The target was an IraD/Gp25-like domain-containing protein: MATQRDFLGIGWKFPLQVNAAGRIAQARHEQRIEEGIYLVLATAKGERPMLPEFGCGIHDLVFEPNNPRTVARAVQAVREGLTRYEPRIDVLDVSASAAPERENLLLIRVSYRIRANNAIGNLVYPFYIREAG

The starting nanobody, numbered sequentially rather than by an antibody scheme: QVQLQESGGGLVQAGGSLRLSCTTSGFTSRFYLLSWFRQAPGEEREFVGAIRGFDGSTDYADSVKGRFTISRDNAKNTFYLQMNSLKTEDTAVYYCARLDLINNPTGEYVWGQGTQVTVSS

Structure prediction before any mutation:
């Protein structure tokens, strides 16, 4: 079974996209924040030996039943991880719902504000729950 | 504004093949999911398969694995569902659906109008 991190194909580097010369620095900042958010969300606590608390508790839920209690725990785990480990943003909202007709795929929606310039960002993190049985 | 249009549906005999197309407006990043769903009359809509924008990897429902293949033409913003070894149970309206993972304030899929596939015995 491929891991959730492998499914997104993000790895831990985005390819650099070069815009017009006057906008490269701004695009890099926003891209680095998106990469930081994905890094926190995709890292299980304990995965980094030098920093075992870094990451997101959502991965402890991968074998739980897909029900409203599990969804609420996932939302809280995401909020806690980003609040603690992504300091360049304010987390404005975290919500989640099942993807259409895919009970094993939880779509976690994060709204955030970038502290440096107050820009609003929105990100969807697809989290796969392993089916029991 | 994101828009999707399916095409390529039609009538085909069991055991035959058909290729569906989904043309969509341009992407601003590789962070998206492009999915196919289908719905038979009187049935709930079901997942068929998906392709990730970032690396082109695919995932399929068990009922179609080995028979259906999703691919993309990067130059045309067009996605294909190649359906081989068709069965009468594959008769349905087929929809493509797009989920942008960034710059998507609603966080929701955008759906096409659907294209009918009918497999006769």

All structures and binding outcomes here were predicted by computation, and none was measured.

## Round 1

Against the target, the nanobody variant Phe54→Ser + Pro105→Arg + Gly107→Trp was predicted to perform far worse than the starting design, which remained the running best. Binder Phe54 had rested against target Gly9, Pro105 had grazed target Asn122, and the Gly107 backbone had hydrogen-bonded to target Arg109. The variant could not be placed reliably, so any strain from the bulkier CDR3 residues was conjecture.

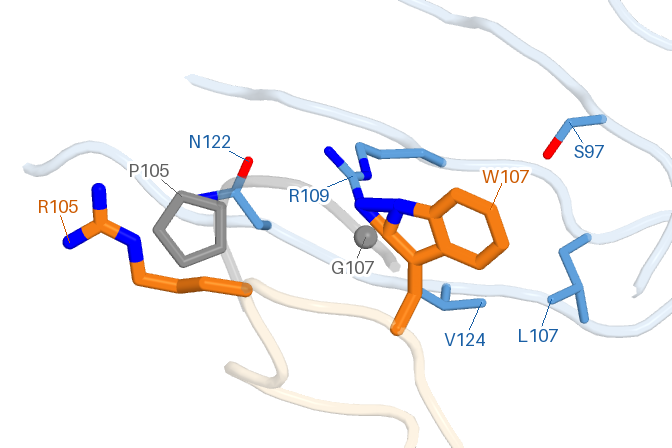
Gly107→Trp and Pro105→Arg near target Arg109 and Asn122, with old side chains gray, new ones orange and target residues blue. Here and below, any dashes link polar atoms that lie close in one sampled model; the text counts only contacts that most of the models share.

## Round 2

Benchmarked against the running best, Arg52→Phe + Leu99→Glu + Asn103→Gly ranked far lower for predicted binding. Binder Arg52 had lain against target Phe7 and Leu99 against target Leu107, while Asn103 had paired backbones with target Asn122. No dependable complex emerged. A charge beside a hydrophobic leucine may have been costly, as may a flexible glycine within the backbone pairing.

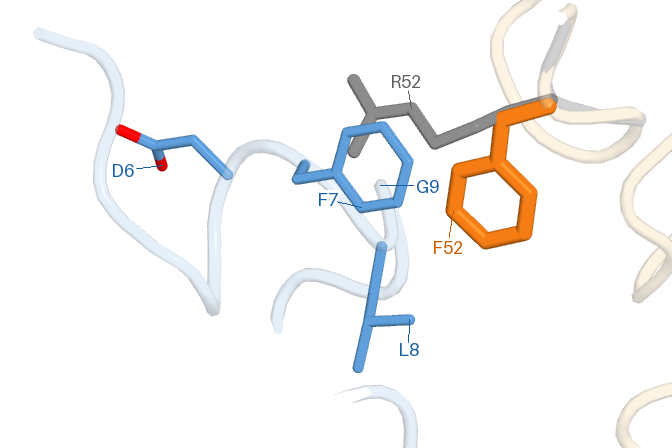
Arg52→Phe laid onto the earlier pose, near target Phe7 and Leu8.

## Round 3

In simulations of the complex, Arg52→Tyr + Leu101→Ile + Gly107→Tyr was predicted to bind less favorably than the running best. Binder Leu101 had formed a backbone hydrogen bond with target Val124 and packed against both that valine and target Pro126. Isoleucine branches closer to the backbone and might have fitted less well, but the pose was uncertain, and the tyrosines also replaced residues touching target Phe7 and Arg109.

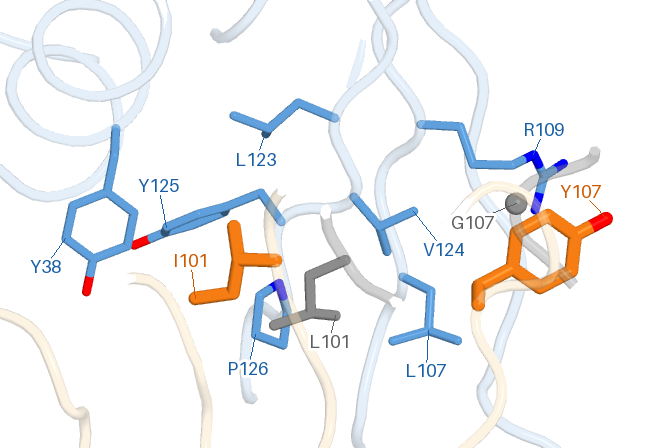
Leu101→Ile and Gly107→Tyr with target Arg109, Val124 and Pro126.

## Round 4

Phe54→Leu + Asp59→Gln greatly weakened predicted affinity for the target. Binder Asp59 had formed a salt bridge with target Arg102, which neutral glutamine cannot reproduce, and leucine removed the ring that had met target Gly9. With no trustworthy pose, either loss could have been responsible.

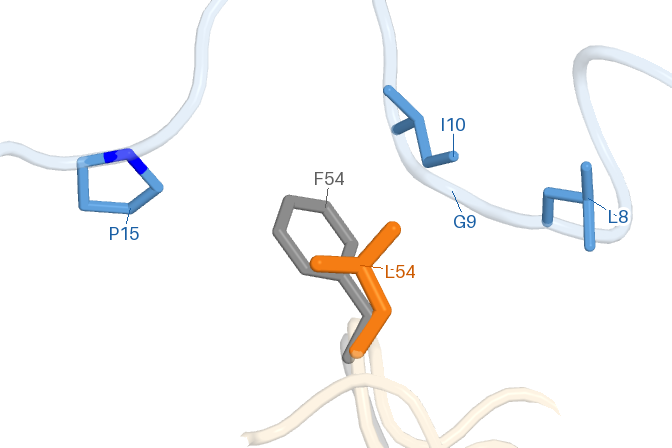
Phe54→Leu laid onto the earlier pose, near target Gly9 and Ile10.

## Round 5

The Ile102→Leu + Gly107→Ile variant was predicted to perform better against the target than the running best, and both substitutions were carried forward. Binder Leu102 kept the contact with target Glu34 and added target Leu123. Binder Ile107 exchanged glycine's backbone hydrogen bond to target Arg109 for packing against target Arg109 and Val124. Both plausibly covered more nonpolar surface on the target's strands.

The pose also shifted. Binder Arg30 gained a salt bridge with target Glu35, and Phe31 settled against target Glu34 and Glu35 on the helix. Packing was lost between binder Arg45, Tyr109 and Trp111 and target Glu101, Leu107 and Pro100, respectively. Neither substitution could be credited alone.

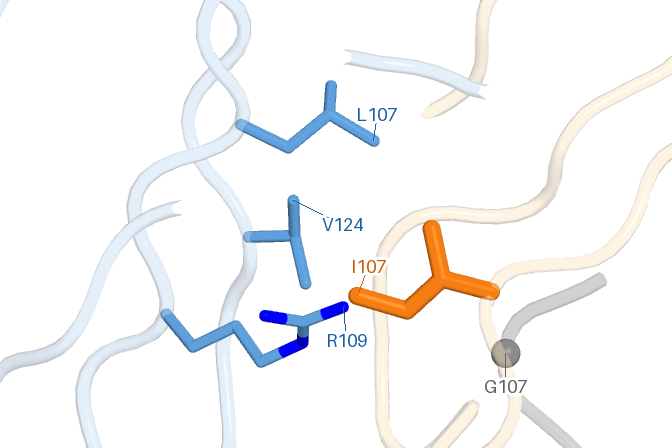
Gly107→Ile with target Leu107, Arg109 and Val124, the old binder laid onto the new pose.

## Round 6

Compared with the new running best, Asp55→Gly + Tyr109→Glu ranked much lower for computed binding. Binder Asp55 had only brushed target Tyr38, whereas Tyr109 had packed against target Pro100. Aromatic rings sit well on proline, so glutamate may have forfeited a useful contact, though no reliable structure showed this.

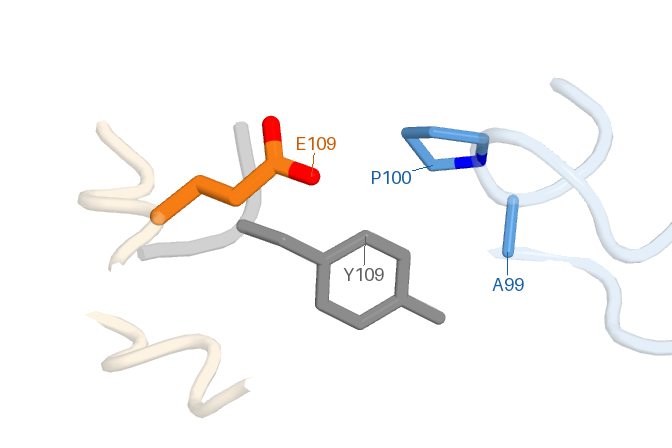
Tyr109→Glu laid onto the earlier pose, beside target Ala99 and Pro100.

## Round 7

In the modelled complex, Phe31→Tyr + Asn103→Tyr + Ile107→Gly bound far less favorably than the running best. The nanobody adopted a different pose, its residue 31 leaving target Glu34, Glu35, Tyr38 and Leu123 for Trp12, Phe14 and Pro15. Binder Tyr103 kept the backbone pairing with target Asn122 and added packing and a hydrogen bond with target Glu34. Binder Gly107 regained its bond to target Arg109 but gave up isoleucine's packing. The new contacts apparently did not repay those lost.

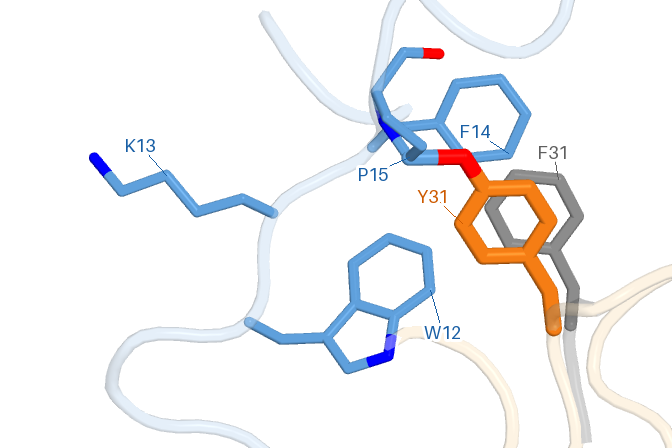
Phe31→Tyr with target Trp12, Phe14 and Pro15, the old binder laid onto the new pose.

## Round 8

Arg30→Trp + Asp55→Pro sharply reduced the expected affinity. Tryptophan could not replace the salt bridge from binder Arg30 to target Glu35. Binder Asp55 had scarcely touched target Tyr38, but proline restricts the backbone and may have distorted CDR2. The variant's placement was unresolved.

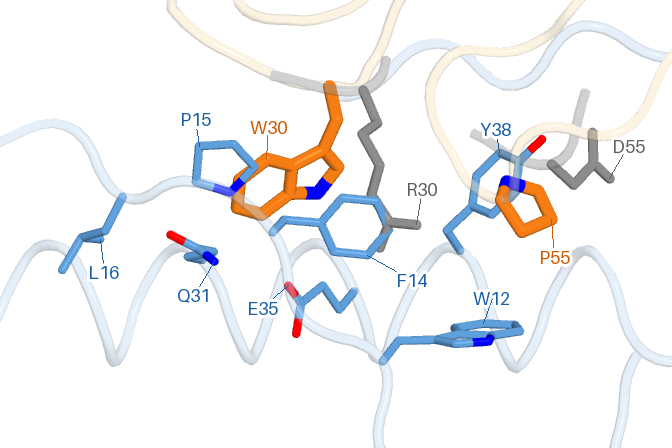
Arg30→Trp and Asp55→Pro with target Glu35 and Tyr38.

## Round 9

Against the target, Leu33→Glu + Leu101→Trp + Asn103→Thr was computed to perform far worse than the running best. Binder Leu33 had lightly touched target Leu105, while Leu101 and Asn103 had paired backbones with target Val124 and Asn122. No credible pose was found. Tryptophan may have crowded that pairing, and glutamate brought charge toward a nonpolar residue.

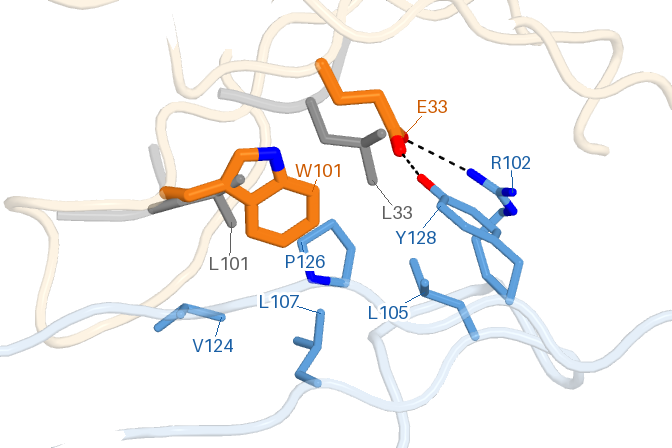
Leu101→Trp and Leu33→Glu with target Leu105, Val124 and Pro126.

## Round 10

Set beside the running best, Leu102→Arg + Asn103→Tyr + Asn104→Ser ranked lower for predicted binding. Binder Arg102 formed a salt bridge with target Glu34 but lost leucine's contact with target Leu123. Binder Tyr103 lost the hydrogen bonds to target Asn122, and Ser104, at a previously unengaged position, merely grazed target Arg109. Although binder Arg52 also gained contacts with target Tyr125, the additions seemed insufficient to offset a looser hold on the strand.

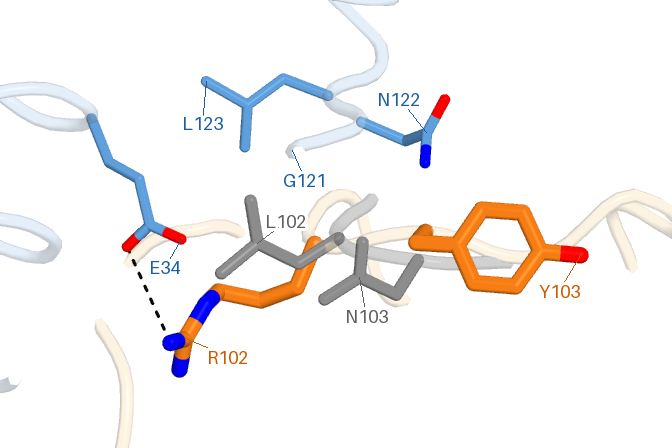
Leu102→Arg and Asn103→Tyr with target Glu34, Asn122 and Leu123.

## Round 11

In simulations, Ala50→Ile + Leu101→Phe + Leu102→Lys was computed to bind much less favorably than the running best. Binder Ala50 had barely reached target Arg102, while the two leucines had covered target Leu123, Val124 and Pro126. A rigid ring and a charge may have suited that nonpolar stretch poorly, but the complex was too uncertain to tell.

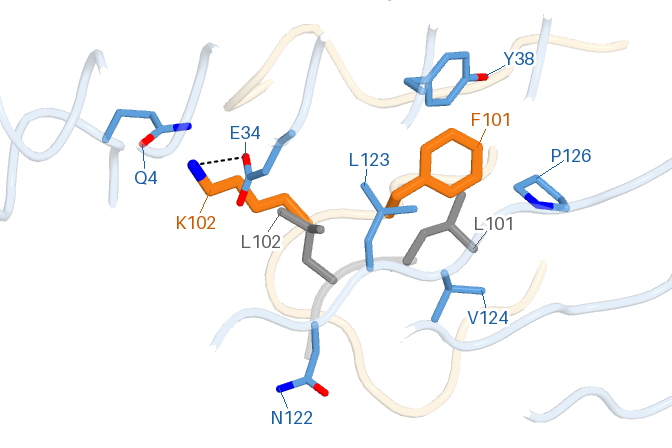
Leu101→Phe and Leu102→Lys with target Glu34, Leu123, Val124 and Pro126.

## Round 12

Phe54→Ile + Asn103→Phe + Ile107→Gly greatly weakened computed affinity. Binder Phe54 had lain against target Glu35 and Tyr38, Asn103 had bonded to target Asn122, and Ile107 had packed against target Arg109 and Val124. The variant had no convincing pose. As in round 7, an aromatic at binder position 103 came with glycine at 107, so their effects could not be separated.

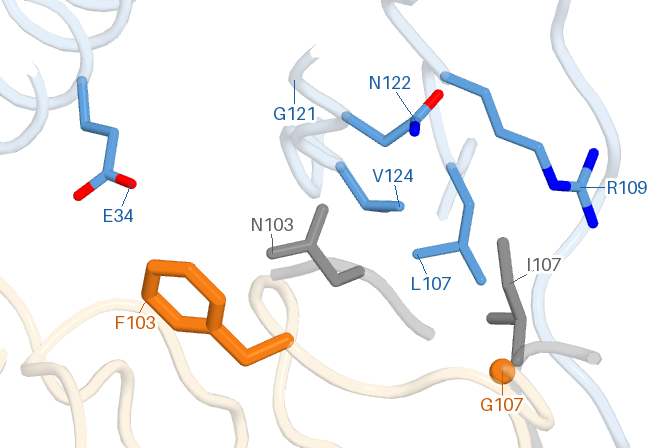
Ile107→Gly and Asn103→Phe laid onto the earlier pose, near target Arg109, Asn122 and Val124.

## Round 13

The Arg52→Leu + Phe54→Ile + Thr106→Glu variant was predicted to outperform the running best, and all three substitutions were carried forward. Binder Leu52 gave up arginine's hydrogen bond to the target Pro126 backbone and only brushed target Tyr38 and Pro126. Binder Ile54 kept contact with target Tyr38 but not Glu35, and neither residue at binder position 106 touched the target steadily. Binder Asn103 lost its side-chain bond to target Asn122 while keeping the backbone pairing. These changes, mostly losses, did not explain the improvement.

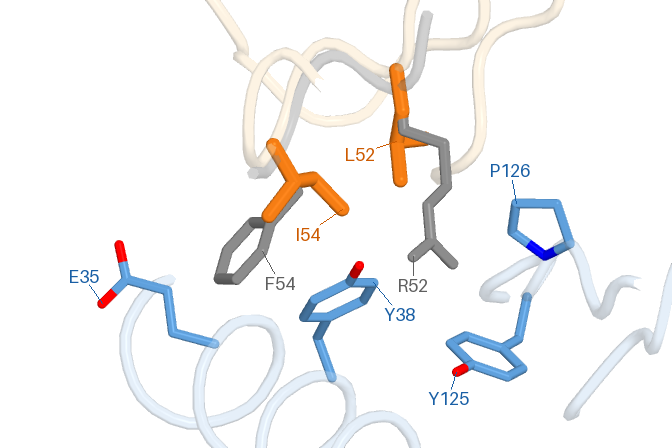
Arg52→Leu and Phe54→Ile with target Glu35, Tyr38 and Pro126.

## Round 14

Benchmarked against this running best, Ala50→Trp + Leu102→Tyr + Tyr109→Val ranked far lower for modelled binding. Large rings replaced an alanine close to target Arg102 and a leucine fitted against target Glu34 and Leu123, while valine removed the ring lying on target Pro100. Crowding and lost packing were both plausible, with no secure pose to distinguish them.

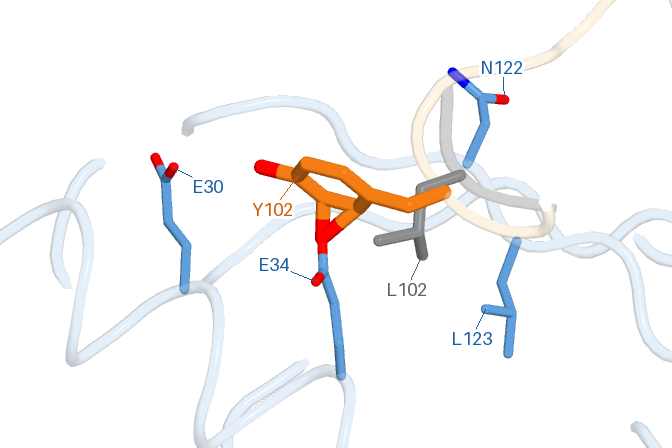
Leu102→Tyr with target Glu34, Asn122 and Leu123.

## Round 15

In simulations with the target, Arg30→Tyr + Leu52→Lys + Leu99→Pro was predicted to bind far less favorably than the running best. The substitutions removed the charge paired with target Glu35, a leucine skimming target Tyr38 and Pro126, and the leucine against target Leu107. Proline might also have bent CDR3, although the variant's position remained undetermined.

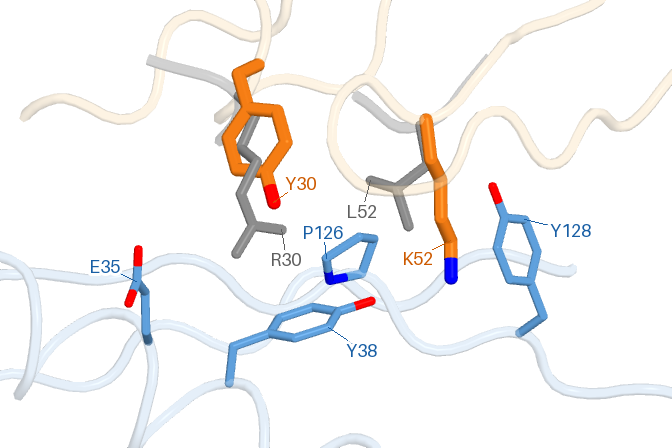
Leu52→Lys and Arg30→Tyr laid onto the earlier pose, near target Glu35, Tyr38 and Pro126.

## Round 16

Phe31→Met + Leu101→Tyr + Leu102→Asn cut predicted affinity severely. In a shifted pose, binder Met31 and Asn102 lost the packing on the target helix and Leu123, only grazing target Val124. Binder Tyr101 lay against target Leu107, Val124 and Pro126, but the backbone bonds to target Val124 and Asn122 disappeared, as did the salt bridge to target Glu35. New packing elsewhere, including binder Leu33 on target Leu105, apparently could not compensate.

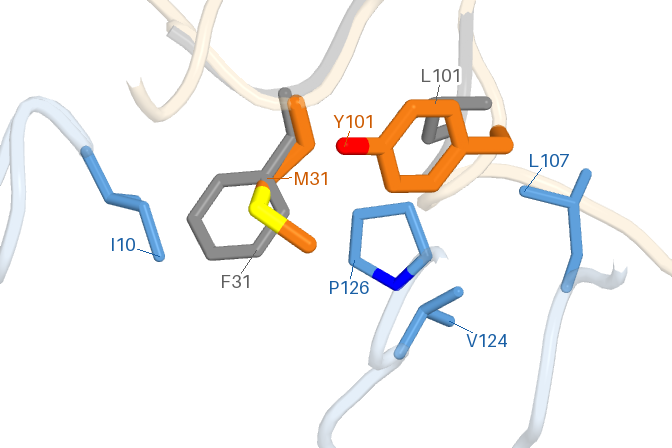
Leu101→Tyr and Phe31→Met with target Leu107, Val124 and Pro126, the old binder laid onto the new pose.

## Round 17

Against the target, Ile54→Leu + Leu99→Tyr + Ile107→Val was predicted to perform far worse than the running best. Binder Leu54 still met target Tyr38, and Tyr99 kept target Leu107 while adding Val124. Binder Ile107, by now packed against target Leu107, gave way to a shorter valine that hardly reached it or target Arg109. That gap may have mattered, but such modest changes did not explain the size of the drop.

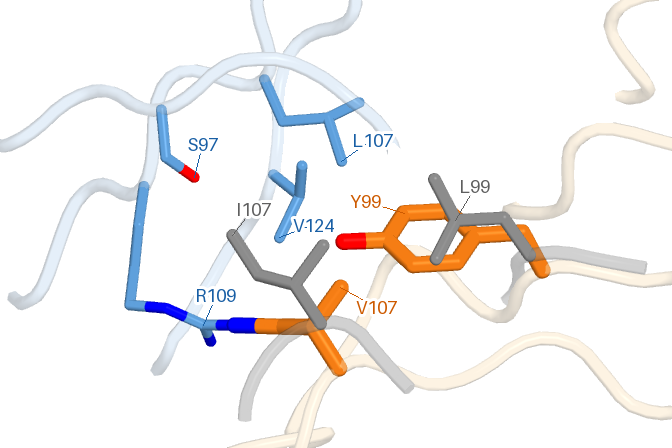
Ile107→Val and Leu99→Tyr with target Leu107, Arg109 and Val124.

## Round 18

Compared with the running best, Phe31→Tyr + Leu99→Arg ranked lower for predicted binding. Binder Tyr31 kept target Glu35 and Tyr38 but lost Glu34 and Leu123, and binder Arg99 traded packing on target Leu107 for a salt bridge with target Glu101. The pose shifted, adding hydrogen bonds to target Arg102 and Asn122 but breaking the bridges from binder Arg30 and Arg45 to target Glu35 and Glu101. The new charge pair thus seemed to come at the expense of existing ones.

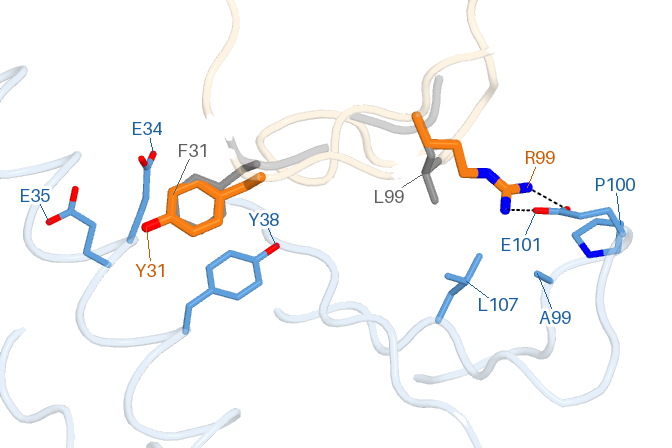
Phe31→Tyr and Leu99→Arg with target Glu35, Tyr38, Glu101 and Leu107.

## What the predictions favored

The best design overall came from round 13 and ranked far above the start for predicted binding. It carried Arg52→Leu + Phe54→Ile + Ile102→Leu + Thr106→Glu + Gly107→Ile.

Its sequence: QVQLQESGGGLVQAGGSLRLSCTTSGFTSRFYLLSWFRQAPGEEREFVGAILGIDGSTDYADSVKGRFTISRDNAKNTFYLQMNSLKTEDTAVYYCARLDLLNNPEIEYVWGQGTQVTVSS

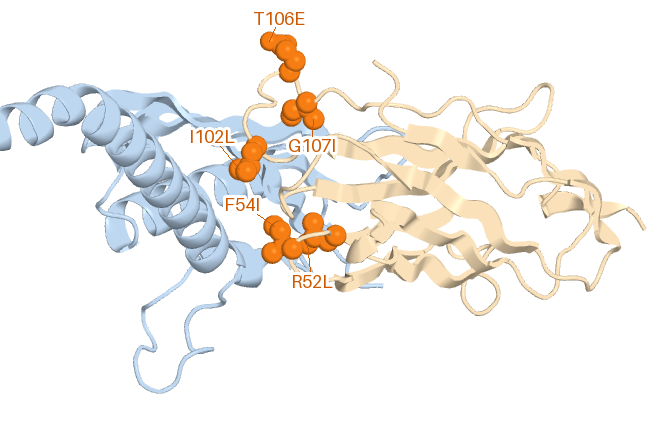
The final complex, with the target pale blue, the binder pale orange and side chains that differ from the start as orange spheres.

The predictions favored a CDR3 paired with the target's strand, through backbone bonds from binder Leu101 and Asn103 to target Val124 and Asn122. Around these they favored medium-sized aliphatic side chains: binder Leu99 and Ile107 on target Leu107, binder Leu101 on target Val124 and Pro126, and binder Leu102 on target Glu34 and Leu123.

On the target helix, the preferred arrangement had binder Phe31 across target Glu34, Glu35 and Tyr38, a hydrophobic residue 54 on that tyrosine, and a positive Arg30 opposite target Glu35. On the target loop, binder Tyr109 covered target Pro100, while binder Arg45 and Asp59 paired with target Glu101 and Arg102, supported by framework Phe37 and Phe47.

The predictions disfavored variants that put rings or charges in place of the CDR3 leucines, replaced binder Asn103, Phe31 or Tyr109, shortened binder Ile107, or removed an established salt bridge. Because substitutions always came in groups, each preference remained an inference, but variants that gained a salt bridge while giving up nonpolar packing on the strands at binder position 99 or 102 were predicted to bind less well.